Designing a nanobody against a Bosea transposase DDE domain protein

A tryptophan stands out on the helical face of this target, a transposase DDE domain-containing protein from Bosea. Around it lie a second tryptophan, two histidines, two leucines and an aspartate. The binder is a 126-residue nanobody, numbered sequentially along its chain rather than by an antibody scheme. Every structure and binding change here is computed, and none has been measured.

Target sequence: MNAVALESFNTWIGWAQCDLRSLPTADEAPKSRSLLLSTARHSVRHALVAANKLGCSARKALCLRVLNWIAADMRRLPS

Starting nanobody: QVQLQESGGGLVQAGGSLRLSCAASERISSIQVMGWFRQGPGKEREFAAAIFGTDGATYYADSVKGRFTISRDNDKNTVYLQMNSLKPDDTAVYYCAATTKDAPPSMILPSSYNYWGQGTQVTVSS

Each variant edits the incumbent, the best design so far, which begins as the starting nanobody. All edits are to the binder.

1. Q: Binder T54 in CDR2 grazes target W12. In CDR3, P105 rests on target W15 and S106 hydrogen-bonds to target D19. Say we engineer in T54→V/P105→M/S106→N: gain, loss, or no real change in predicted binding? A: Gain, and this becomes the incumbent. V54 packs against W12, M105 stays on W15, and N106 bonds to target S22 instead. Framework D62 gains a salt bridge with target K31. Greasier contact with the tryptophans may help, but the edits cannot be separated.

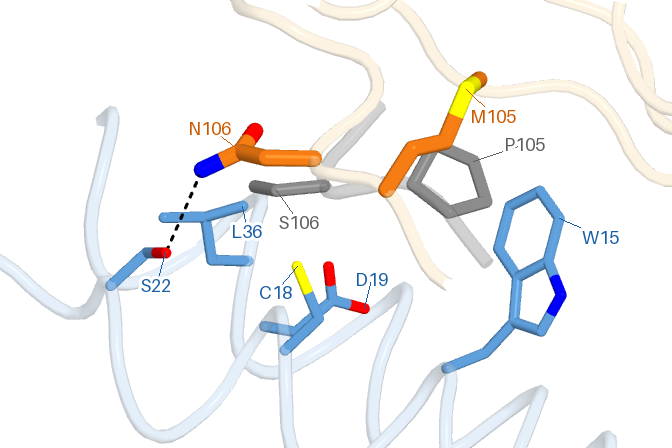
S106→N and P105→M near target W15, D19 and S22, with old side chains gray, new ones orange and target residues blue. In every panel, a dashed line is a polar contact in that particular model; a bond that most other predictions lack is treated as absent in the text.

2. Q: Binder Q32 in CDR1 lies on target W15, D55 in CDR2 hydrogen-bonds to target H42 and H46, and P104 in CDR3 meets target G14. Is Q32→W/D55→S/P104→F predicted to bind less or more avidly than the incumbent? A: Far less avidly. No reliable pose emerges. Added bulk or loss of the histidine-binding carboxylate could be responsible.

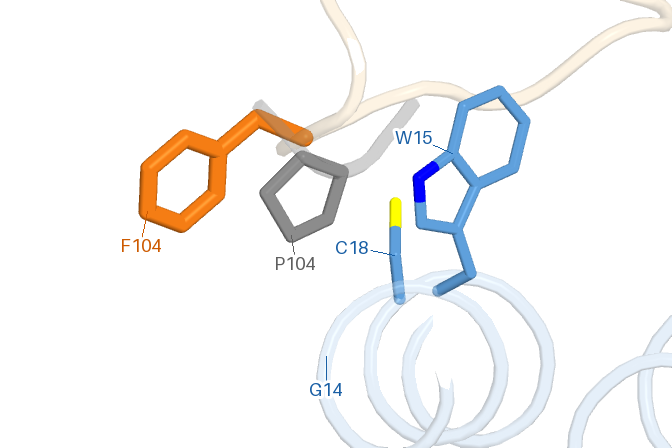
P104→F laid onto the earlier pose, near target G14, W15 and C18.

3. Q: In CDR3, K101 has no steady partner, N106 bonds to target S22, and I108 sits against target L35 and L36. Where does K101→N/N106→S/I108→V land in the predictions, relative to the incumbent? A: Above it, and all three edits carry forward. S106 recovers the bond to target D19, V108 keeps both leucines, and N101 finds no steady partner. Serine's hydroxyl may suit the aspartate, though no edit is isolated.

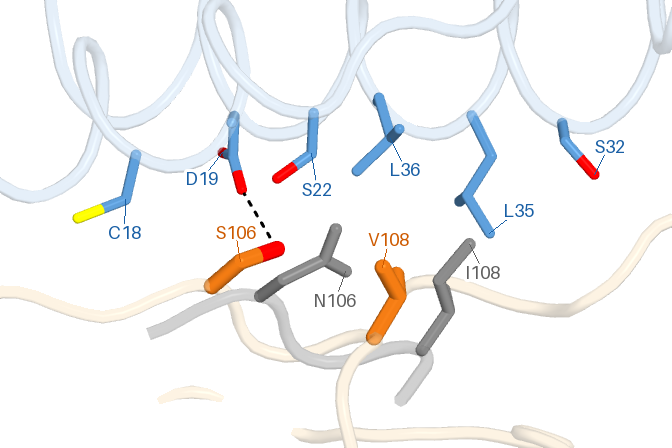
N106→S and I108→V near target D19, S22, L35 and L36.

4. Q: In CDR3, M105 touches target W15, V108 touches target L35 and L36, and S112 has no stable contact. Up, down, or flat: how does M105→P/V108→I/S112→N affect predicted binding? A: Sharply down, with no dependable pose. P105 and I108 both reach the target in the starting design, so their effect may depend on the surrounding loop, or N112 may be responsible.

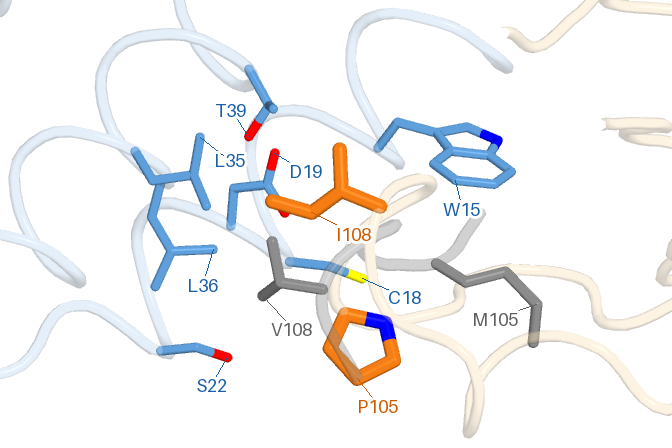
V108→I and M105→P near target W15, L35 and L36.

5. Q: Binder D55 holds both target histidines, Y59 in CDR2 spans target L35, S38, T39 and H42, and M105 lies on target W15. How is D55→Y/Y59→K/M105→L expected to bind compared with the incumbent? A: Much more weakly. Its placement is uncertain. Removing both a carboxylate and a broad ring plausibly strips CDR2 of its grip.

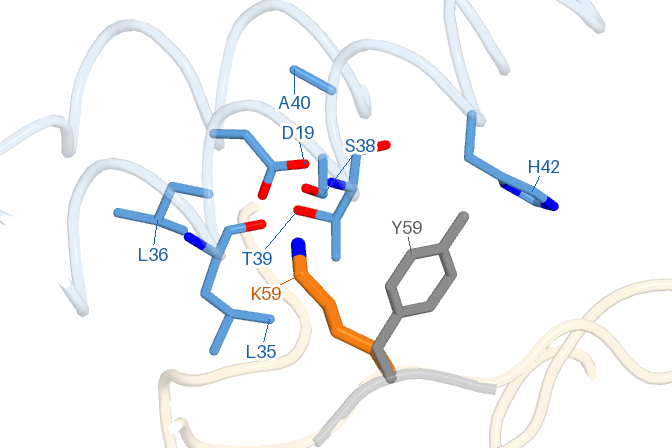
Y59→K laid onto the earlier pose, near target L35, S38, T39 and H42.

6. Q: Binder M107 in CDR3 leans on target T39. Say we introduce M107→A alone: gain, loss, or no real change in predicted binding? A: Gain, giving a new incumbent. A107 only brushes target W15 and D19, and binder P104 loses a contact with W15. The contacts do not explain the gain; perhaps a small side chain lets the loop settle more comfortably.

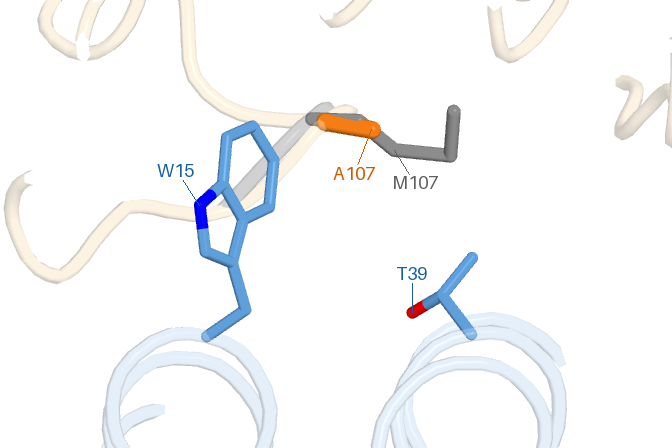
M107→A near target W15 and T39.

7. Q: Binder Y59 covers target L35, S38, T39 and H42. Is Y59→H predicted to bind less or more avidly than the incumbent? A: Far less avidly, and no trustworthy pose remains. A smaller, more polar ring probably covers this stretch of helix poorly.

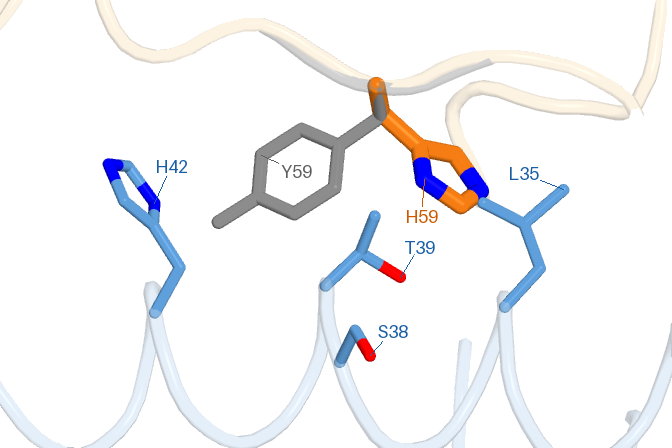
Y59→H laid onto the earlier pose, near target L35, S38, T39 and H42.

8. Q: Binder Y59 has those same four partners, while D102 in CDR3 sits near the like charge of target E7. Where does Y59→F/D102→L land in the predictions? A: Below the incumbent. F59 keeps all four partners, L102 has no steady one, and neighboring contacts reshuffle, with binder F52 leaving target H42 and V54 leaving H46. The tyrosine hydroxyl may matter, but D102→L could also carry the cost.

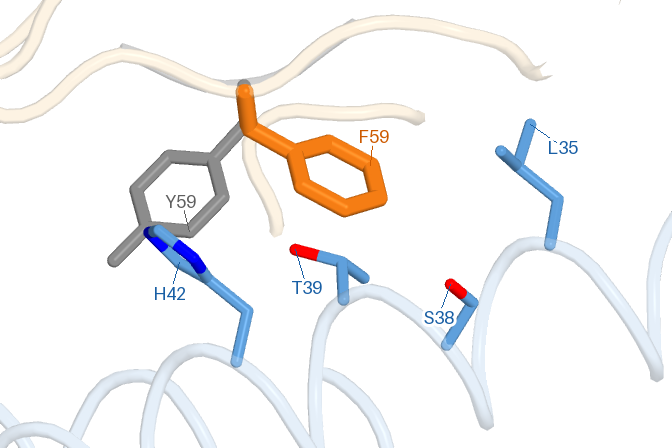
Y59→F near target L35, S38, T39 and H42, with the old binder laid onto the new pose.

9. Q: In CDR3, T99 packs against target W15, which N101 and A103 only skim. Up, down, or flat: how does T99→G/N101→K/A103→K affect predicted binding? A: Steeply down. None of the new residues holds the target steadily, and binder V54, D55 and D62 also lose packing contacts. Glycine's flexibility or the two added charges may unsettle the loop.

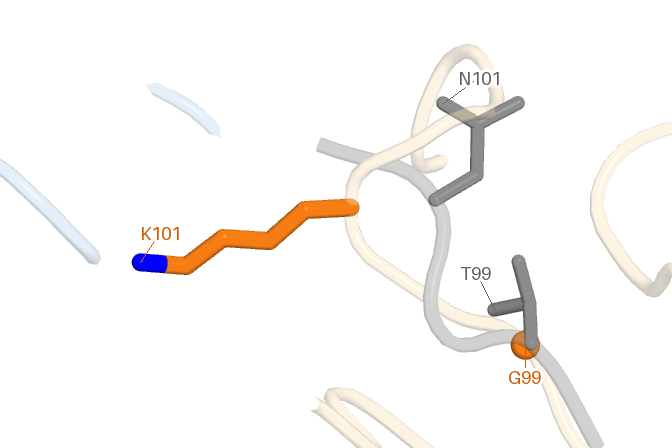
T99→G and N101→K, with the old binder laid onto the new pose and no target residue close enough to draw.

10. Q: Binder Y59 lies along the target helix from L35 to H42. How is Y59→W expected to bind compared with the incumbent? A: Much more weakly. W59 keeps S38, T39 and H42 but misses L35, while binder V54 and D55 lose packing against target H46 and H42, respectively. The larger ring seems to displace CDR2, suggesting that shape matters beyond aromaticity.

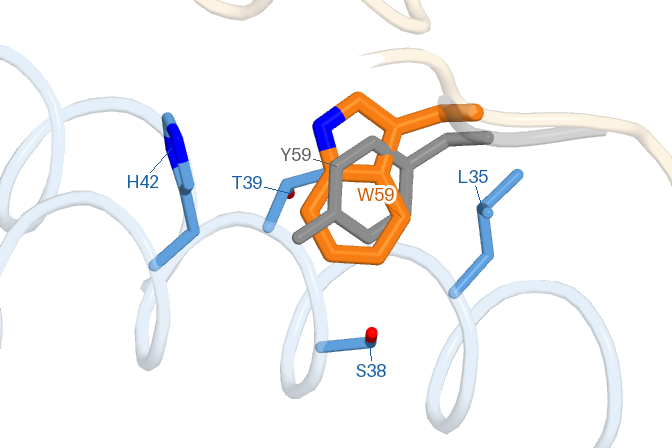
Y59→W near target L35, S38, T39 and H42.

11. Q: Binder V33 in CDR1 and T99 both touch target W15, and P104 meets target G14. Say we build V33→Y/T99→I/P104→L: gain, loss, or no real change in predicted binding? A: A large loss, without a reliable pose. All three side chains grow, so crowding around W15 is a plausible cause.

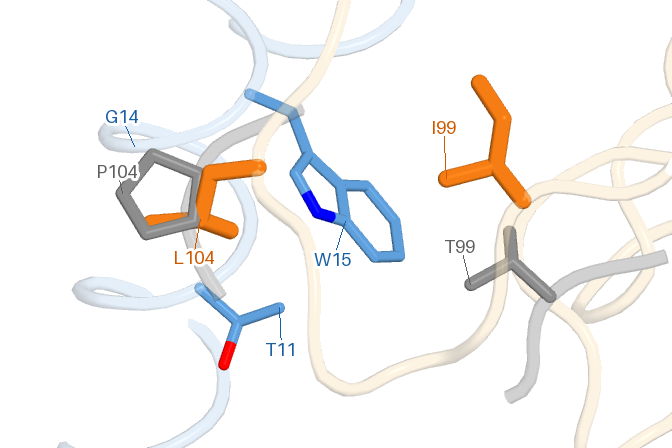
P104→L and T99→I near target T11, G14 and W15.

12. Q: Binder V54 contacts target W12 and H46, M105 contacts W15, and A107 brushes W15 and D19. Is V54→S/M105→P/A107→M predicted to bind less or more avidly than the incumbent? A: Far less avidly, and its position is unresolved. It reverses the helpful M107→A edit and shrinks the nonpolar surface at 54, either of which may contribute, as may the proline.

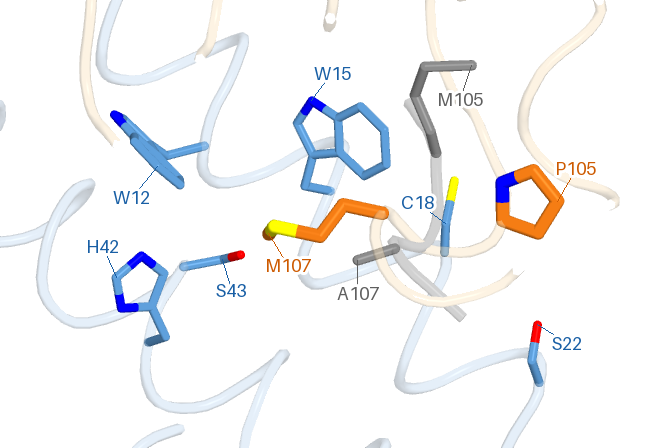
M105→P and A107→M near target W12, W15 and H42.

13. Q: Binder D102 lies close to target E7, another acid. Where does D102→N land in the predictions? A: On par, so the incumbent stays. N102 just grazes target T11. Neutralizing the charge brings no clear benefit, suggesting that any repulsion here is minor.

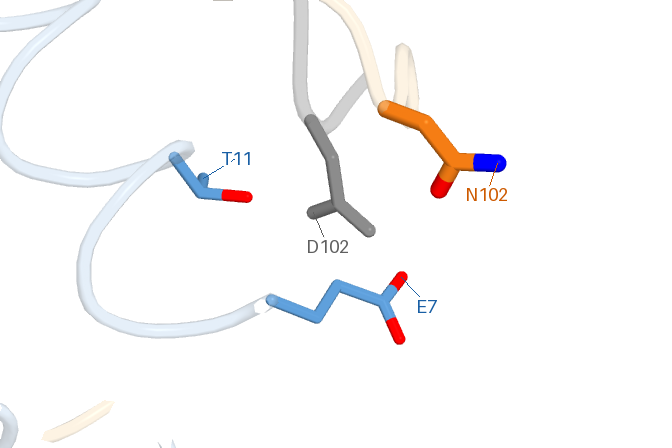
D102→N near target E7 and T11.

14. Q: Binder D55 hydrogen-bonds to target H42 and H46 and packs against both. Up, down, or flat: how does D55→E affect predicted binding? A: Far down. E55 loses both histidines and only skims target S8 and W12. Binder F52 and V54 lose their histidine contacts too, and new contacts elsewhere do not compensate. With the charge unchanged, aspartate's shorter reach appears essential to the fit.

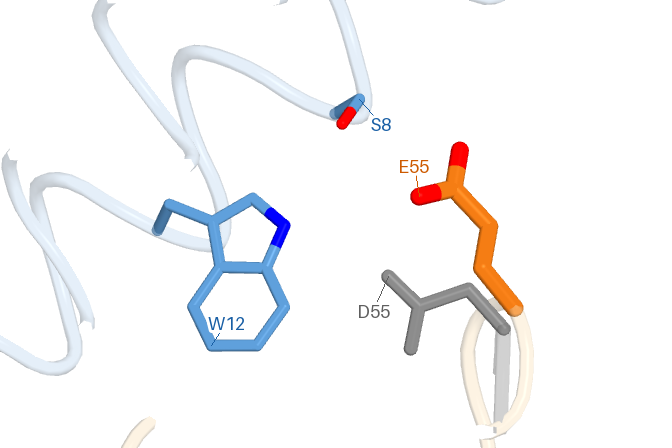
D55→E near target S8 and W12, with the old binder laid onto the new pose.

15. Q: Binder S29 in CDR1 has no steady partner, and T99 rests on target W15. How is S29→D/T99→A expected to bind compared with the incumbent? A: More tightly, so both edits are kept. A99 still touches W15, binder F52 lets go of it, and D29 makes no stable contact. A methyl group may fit beside the tryptophan better than threonine does, though D29 could act indirectly.

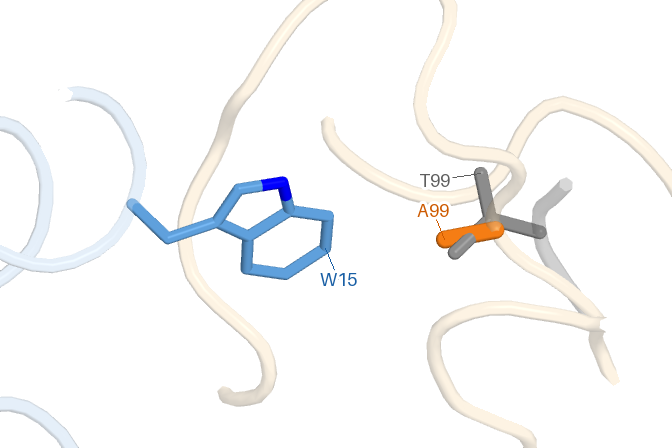
T99→A beside target W15.

16. Q: Binder Q32 lies against target W12 and W15, and V54 against W12 and H46. Say we introduce Q32→E/V54→T: gain, loss, or no real change in predicted binding? A: A large loss. T54 gains a hydrogen bond to H46, but both edited positions lose W12, and binder A57 leaves target H42. The tryptophan probably prefers uncharged, less polar neighbors, though the two edits remain entangled.

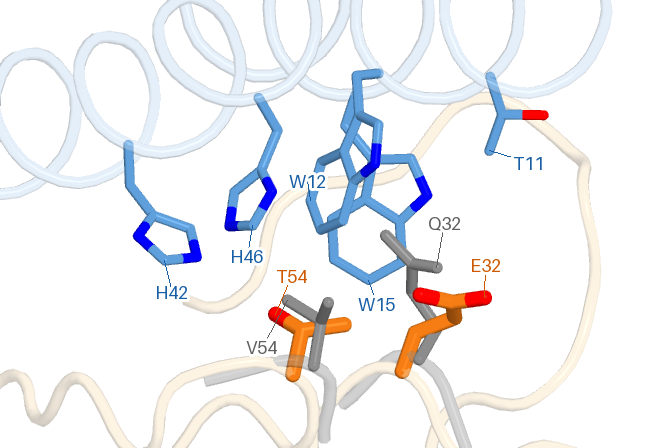
Q32→E and V54→T near target W12, W15 and H46.

The best design is variant 15, which differs from the start by S29→D/T54→V/T99→A/K101→N/P105→M/M107→A/I108→V. It is predicted to bind far better than the starting nanobody, with a confidently modelled interface.

Final nanobody: QVQLQESGGGLVQAGGSLRLSCAASERIDSIQVMGWFRQGPGKEREFAAAIFGVDGATYYADSVKGRFTISRDNDKNTVYLQMNSLKPDDTAVYYCAAATNDAPMSAVLPSSYNYWGQGTQVTVSS

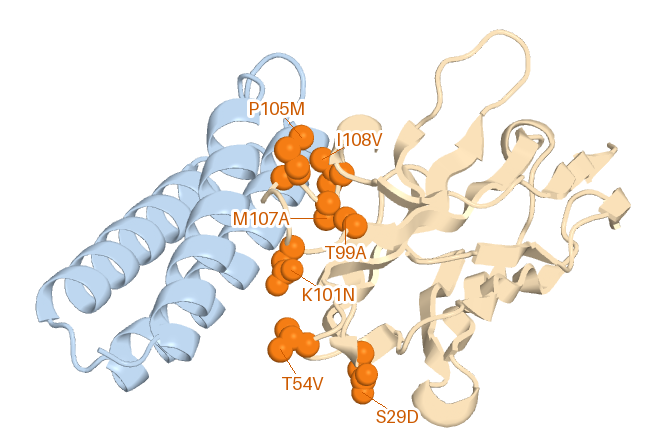
The final complex, with the target pale blue, the binder pale orange and side chains that differ from the start as orange spheres.

The predictions favor aspartate at binder position 55, bonded to target H42 and H46, and tyrosine at 59, spanning L35, S38, T39 and H42. Single edits support both choices, as they do alanine over methionine at 107.

With less certainty, they favor uncharged cover for the tryptophans: binder Q32, V33 and A99 on target W15, and Q32, F52 and V54 on W12. Binder F47 and V108 supply nonpolar contact with the target's leucine patch, and P104 fits against G14. Binder S106 bonds to target D19, and D62 pairs with K31. M105 is retained, although it has no steady contact in the final model.

The predictions argue against lengthening D55 or swapping Y59 for another ring. Edits made in combination also caution against extra bulk around W15, glycine at 99, a return to proline at 105, and added charge or polarity beside W12.